A nanobody against a helical face of a luciferase domain-containing protein

The binder covers a largely helical surface of a luciferase domain-containing protein from Bacillales, where small hydrophobic patches lie among charged glutamate, arginine and lysine side chains. All structures and outcomes described here are computed predictions that have not been tested experimentally.

Target sequence: MKQSKRDFLMEQLLLWPGVTVQPHRFGGDEFVLDGKEIGHLHGDHLVDLMLTKPVRDRVVEAGLASPHHIYPDSGWVSVYLKTTEDVKQAIELLRMNYERIEKSRKA

Starting nanobody sequence: EVQLVESGGGLVQPGRSLTLSCAASGSIFRYNLDGWYRQAPGKQRELVAAILNSVTGYADSVKGRFTISRDNAKNSIYLQMNSLRPEDTALYYCARMDALYNDRLYWGQGTQVTVSS

Numbering is sequential along each chain and follows no antibody scheme. Initially, CDR1 reaches target Arg58, Met96 and Glu99, CDR2 lies over target Leu64, Lys88, Gln89 and Glu92, and CDR3 spans the surface between target Thr52 and Lys103. Framework Leu47 rests on target Glu61 and Ala62. Each mutant is compared with the working design, the best sequence up to that point.

The first mutant combines N102S and D103G in CDR3. Binder Asn102 hydrogen-bonds to target Thr52 and lies against target Val55, while Asp103 has no lasting contact. Swapping in the pair is predicted to give a stronger binder, and both mutations are kept. Ser102 gives up the asparagine's contacts, Gly103 grazes target Pro54, and binder Tyr101 now meets target Lys103. Smaller residues may let the loop settle more comfortably, though neither mutation can be credited alone.

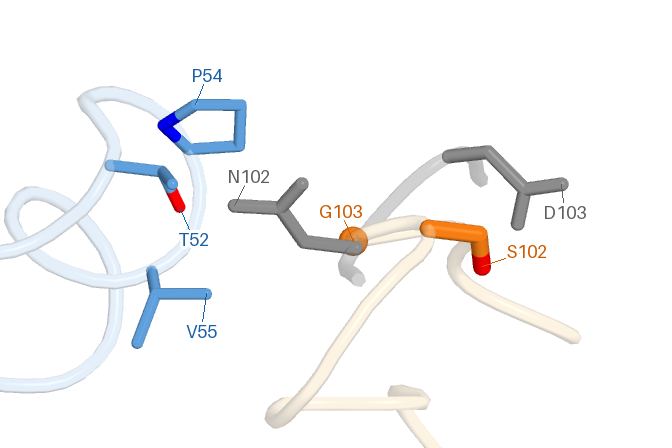
N102S and D103G beside target Thr52, Pro54 and Val55, with old side chains gray, new ones orange and target residues blue. Only one of the repeated predictions is pictured each time, with dashes for its possible hydrogen bonds; a bond that most other predictions lack is treated as absent in the text.

A50E replaces a CDR2 alanine that lightly touches target Ala62. It renders the binder far less potent in the prediction and is discarded. The mutant cannot be placed reliably on the target. Glutamate probably brings too much bulk and an unpaired charge to a close, nonpolar part of the interface.

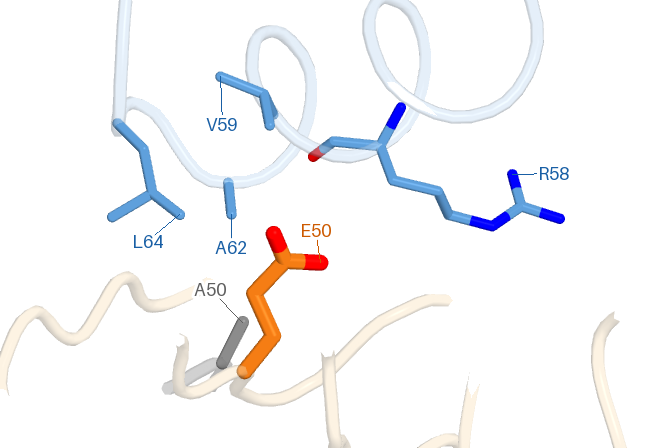
A50E with target Arg58, Val59, Ala62 and Leu64.

Y58L and L100W alter CDR2 Tyr58, which brushes target Ala62, and CDR3 Leu100, which lies against target Met96, Glu99 and Arg100. Their computed effect on binding is about neutral, so the working design stands. Leu58 remains marginal. Trp100 trades target Met96 for Lys103 and adds a backbone hydrogen bond with target Arg100, while binder Tyr101 loses Lys103. These gains and losses may cancel.

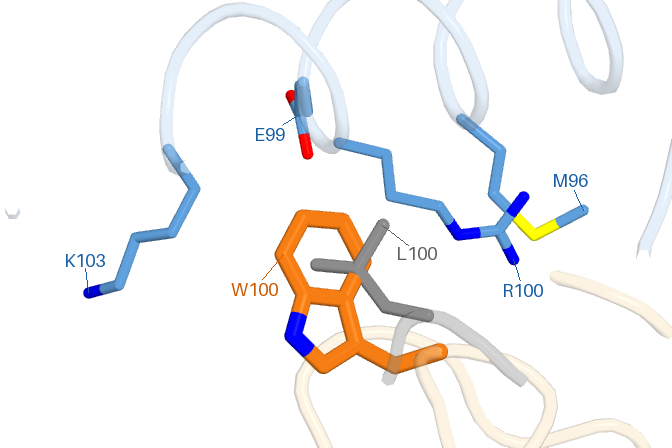
L100W with target Met96, Glu99, Arg100 and Lys103.

T56F changes a CDR2 threonine in glancing contact with target Leu64. Following this mutation, the modelled complex is about equally stable, and threonine stays. Phenylalanine engages Leu64 no more closely, suggesting that the position is too peripheral to bury a larger hydrophobic group.

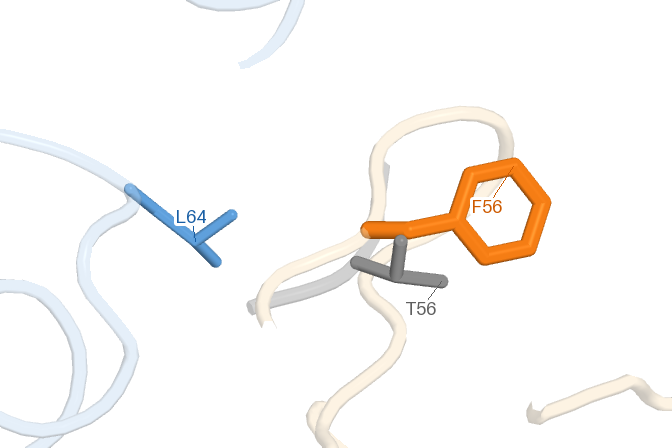
T56F beside target Leu64.

R30L and M97H replace CDR1 Arg30, which forms a salt bridge with target Glu99, and CDR3 Met97, which covers target Pro54, Val55 and Arg58. The pair seems to leave predicted affinity where it was and is not adopted. Leu30 still contacts Glu99, and His97 covers the same patch as methionine, but binder Tyr31 loses target Glu99 and binder Leu100 loses target Met96. The polar bonds to Glu99 may be worth little because water competes for them, unless histidine compensates for their loss.

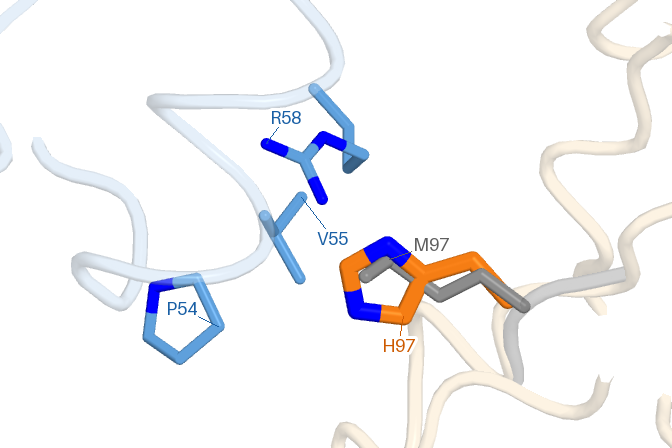
M97H with target Pro54, Val55 and Arg58.

I28T in CDR1 and the reversion S102N in CDR3 affect residues with no persistent target contact. Together they are expected to leave affinity essentially unchanged, and neither is kept. Thr28 makes no contact, Asn102 only skims target Pro54, and binder Tyr31 shifts its hydrogen bond from target Glu99 to Glu92. This tolerance of asparagine hints that D103G mattered more in the first mutant, although I28T clouds the comparison.

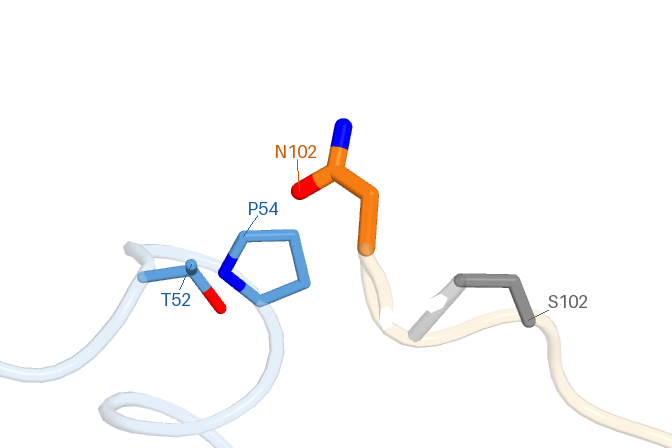
S102N with target Thr52 and Pro54.

L33Y and L100M replace CDR1 Leu33, which rests on target Arg58, and CDR3 Leu100, which contacts target Met96, Glu99 and Arg100. Swapping them in yields a stronger predicted binder, which becomes the working design. Tyr33 reaches target Leu64, and Met100 retains Met96 and Arg100. Binder Tyr101 moves from target Lys103 to Arg100. At target Glu92, binder Ser54 gains a backbone hydrogen bond, while binder Asn53 loses its hydrogen bond and binder Val55 its packing. The reach of tyrosine and the flexibility of methionine could both help, but their effects are not separated.

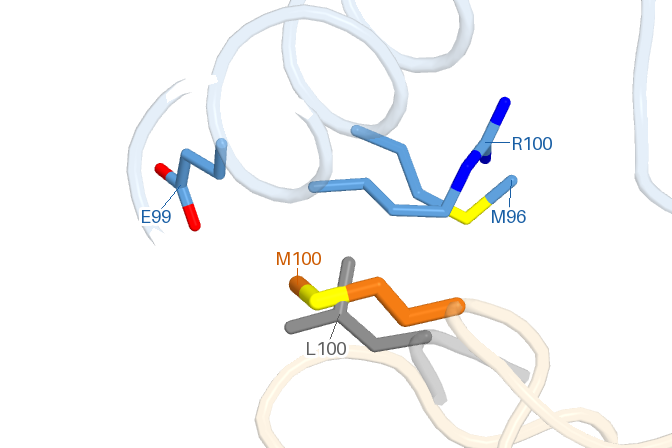
L100M with target Met96, Glu99 and Arg100.

Y33A and S54M change binder Tyr33, which lies on target Leu64, and CDR2 Ser54, which hydrogen-bonds to target Glu92. They render the binder much less potent in the model and are dropped. No dependable binding arrangement emerges. Removing the ring may leave a gap, and methionine cannot replace a hydroxyl as a partner for glutamate, so either or both could be responsible.

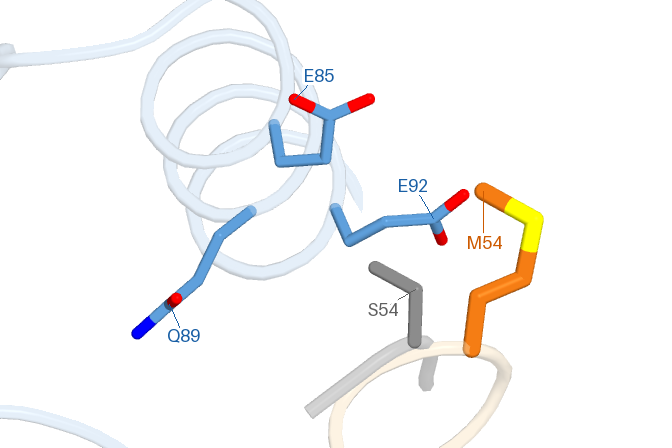
S54M with target Glu85, Gln89 and Glu92.

V55G removes a CDR2 side chain that sits against target Leu64 and Gln89. Its predicted effect on binding is favorable, and it is carried forward. Gly55 hardly meets either residue, and binder Met100 loses target Met96, so the contacts do not explain the gain. One possibility is that the beta-branched valine restricts the turn of the loop.

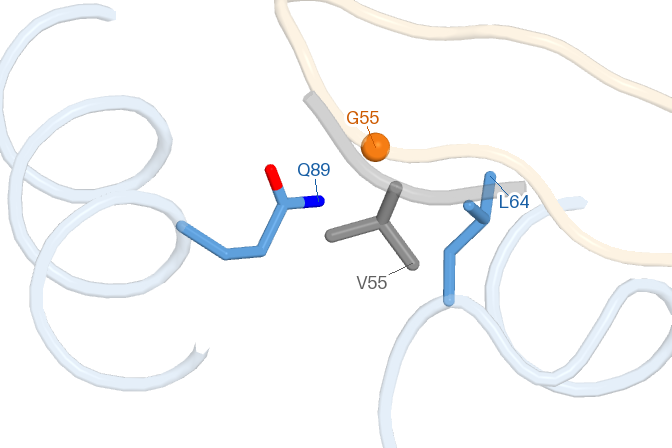
Binder mutation V55G with target Leu64 and Gln89.

S54W is paired with S102Y. Binder Ser54 contacts target Lys88 and hydrogen-bonds to target Glu92, whereas Ser102 has no regular partner. Following these mutations, the complex is predicted to be far less stable, and both serines stay. Trp54 spreads over target Gln89, Glu92, Leu93 and Met96 and bonds to the backbone of target Leu64, while Tyr102 meets target Pro54. Binder Leu52 and Met100 also gain contacts. However, the hydrogen bonds from position 54 to Glu92 disappear, as does the packing of binder Asn53 there. Added nonpolar contact may be a poor substitute for satisfying this carboxylate, although Tyr102 could share the blame.

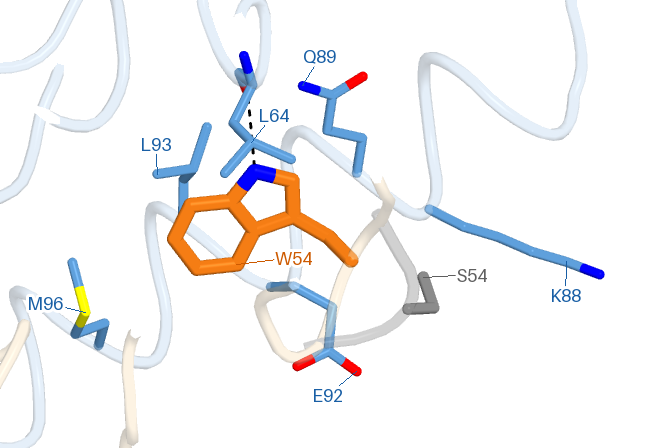
S54W with target Leu64, Lys88, Gln89, Glu92, Leu93 and Met96.

G55R and T56V alter adjacent CDR2 residues that graze target Leu64, with Gly55 also just reaching target Gln89. Computed affinity appears to stay where it was, and the working design is unchanged. Val56 remains peripheral. Arg55 forms a salt bridge with target Asp86 and hydrogen bonds with Gln89 and the Leu64 backbone. The cost of ordering and desolvating an exposed arginine may offset these bonds.

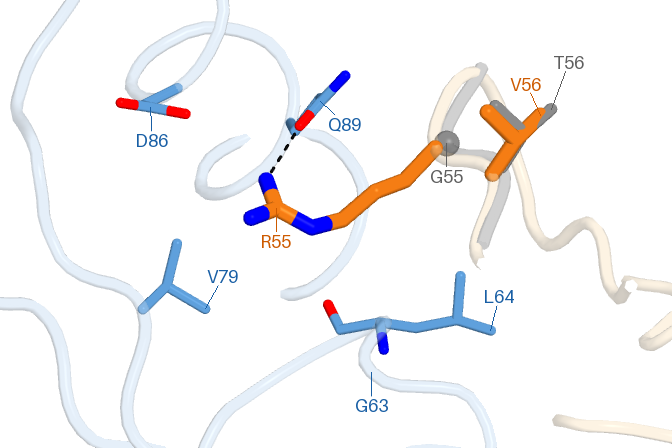
G55R and T56V with target Gly63, Leu64, Val79, Asp86 and Gln89.

R104P replaces a CDR3 arginine that has no sustained contact with the target. The mutation boosts predicted affinity and joins the working design. Proline makes no contact either, but framework Tyr37 gains a hydrogen bond to target Arg58, and binder Met97 regains a contact with target Pro54 that had lapsed. Because proline restricts the backbone, it may hold CDR3 in a shape suited to binding.

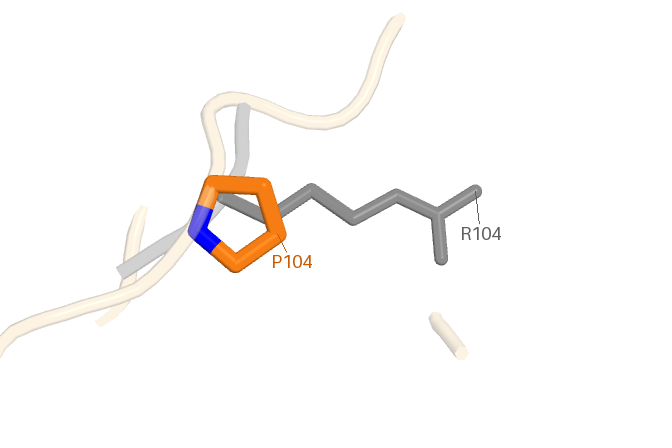
R104P, with no target residue near enough to be drawn.

A99V and S102D change CDR3 Ala99, which lightly touches target Val55 and Met96, and Ser102, which now rests on target Thr52. Swapping in both is predicted to weaken the binder, so they are set aside. Val99 presses more closely on its neighbors and makes a backbone hydrogen bond with target Arg100, and Asp102 bonds to Thr52. Elsewhere, binder Tyr37, Met97 and Tyr101 lose their links to target Arg58, Pro54 and Arg100, respectively, and binder Arg30 approaches the like charge of target Arg95. The local gains may come at the price of shifting the wider interface.

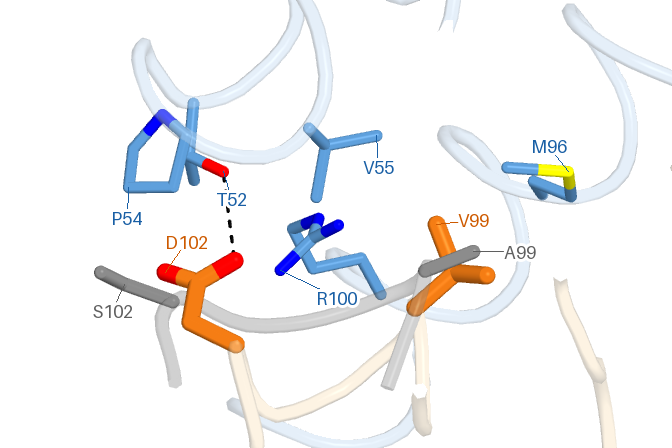
A99V and S102D with target Thr52, Pro54, Val55, Met96 and Arg100.

M97Y and G103S replace binder Met97, which covers target Pro54, Val55 and Arg58, and Gly103, which brushes Pro54. The pair renders the modelled binder far less potent and is rejected. Tyr97 keeps Val55 and Arg58 but loses Pro54, and Ser103 has no stable contact. Binder Tyr37 and Tyr101 disengage from target Arg58 and Arg100. The long, rigid tyrosine may fit poorly here, though this mutant alone cannot assign the cause.

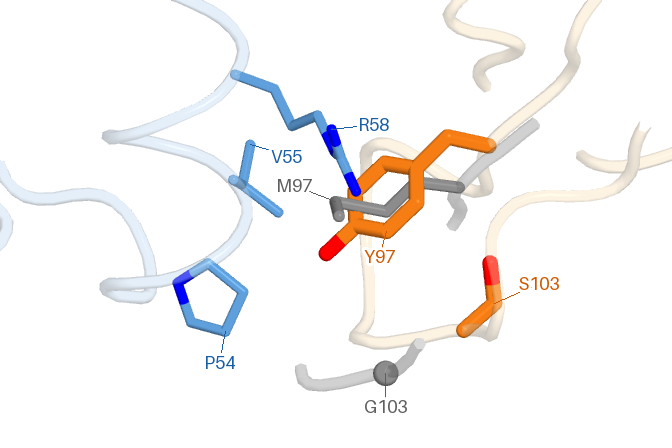
M97Y and G103S with target Pro54, Val55 and Arg58.

Y33W changes the CDR1 tyrosine that now lies against both target Arg58 and Leu64. Its computed effect on binding is detrimental, and tyrosine is retained. Trp33 holds Arg58 but not Leu64. Binder Leu105 loses its own contact with Arg58, while binder Leu52 gains target Met96. The broader indole probably cannot bridge the site as tyrosine does without disturbing its neighbors.

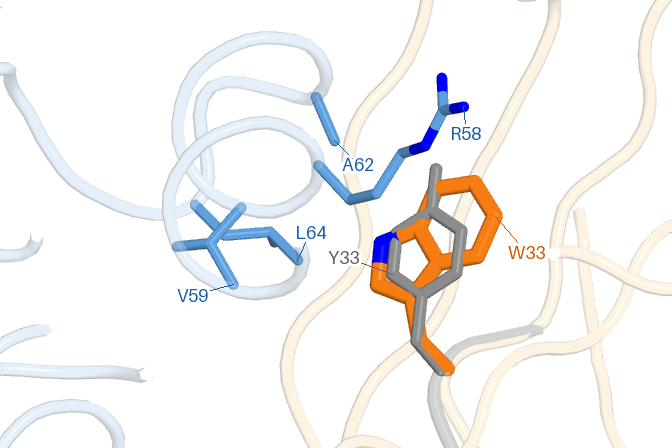
Y33W with target Arg58, Val59, Ala62 and Leu64.

G103S is next made alone, at the CDR3 glycine that skims target Pro54. Following it, the predicted complex is about as stable as before, and glycine stays. Ser103 has no lasting contact, and binder Met100 picks up target Met96. Since serine is tolerated by itself, M97Y is the likely source of the large loss when the two are combined.

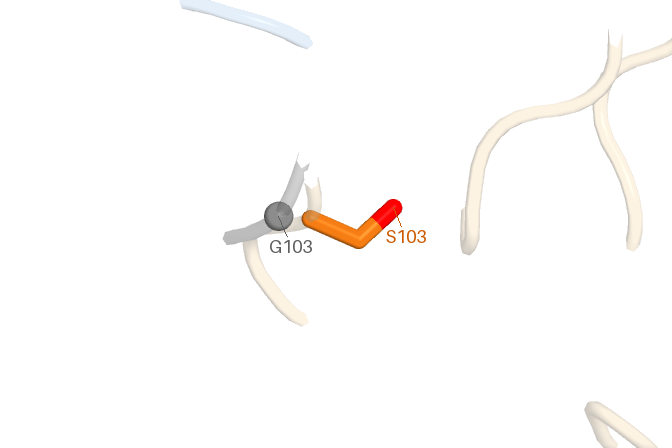
G103S, with no target residue close enough to be shown.

M97L and A99V alter binder Met97, on target Pro54, Val55 and Arg58, and binder Ala99, in faint contact with target Val55 and Met96. They seem to leave predicted affinity lower and are not kept. Leu97 misses Pro54, while Val99 packs against Val55 and Met96. Binder Leu52 and Ser102 gain interactions, but binder Tyr101 and Leu105 lose target Arg100 and Arg58. Both mutants containing A99V lose the Pro54 contact and the packing of Tyr101, which casts suspicion on valine, though the shorter reach of leucine may also contribute.

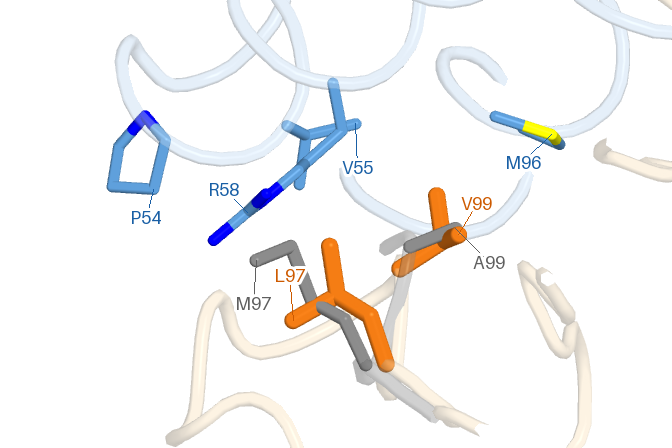
M97L and A99V with target Pro54, Val55, Arg58 and Met96.

The best design overall carries L33Y, V55G, L100M, N102S, D103G and R104P. It is predicted to bind far better than the starting nanobody, and its interface is modelled with confidence.

Final sequence: EVQLVESGGGLVQPGRSLTLSCAASGSIFRYNYDGWYRQAPGKQRELVAAILNSGTGYADSVKGRFTISRDNAKNSIYLQMNSLRPEDTALYYCARMDAMYSGPLYWGQGTQVTVSS

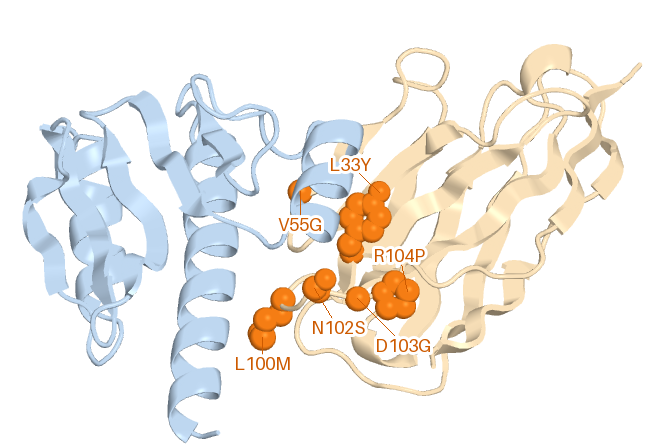
The whole final complex, with the target pale blue, the binder pale orange and side chains that differ from the start as orange spheres.

Taken together, the predictions favor a binder that surrounds target Arg58, using Tyr33, Met97 and Leu105 for packing and Tyr37 for a hydrogen bond. Binder position 33 does best with a tyrosine that also reaches target Leu64. Position 97 suits a side chain that extends to target Pro54, as methionine does and as histidine does in one neutral double mutant. At target Glu92, the small hydrogen-bonding Ser54 is preferred, although its replacements appear only alongside other mutations. Binder Met100 and Tyr101 cover target Arg100, Leu47 covers target Glu61 and Ala62, and Arg30 and Tyr31 make seemingly more dispensable polar contacts with target Glu99.

The predictions also favor binder residues that probably act through loop shape, namely Gly55 and Pro104, along with a small uncharged residue at 103. They disfavor glutamate at 50, tryptophan at 33 and probably tyrosine at 97, and, less certainly, bulky residues at 54 and valine at 99. Extra contacts from larger side chains at 55 or 100 bring no predicted gain in the pairs tested, so preserving the fit around target Arg58 and Glu92 appears to matter more than enlarging the interface.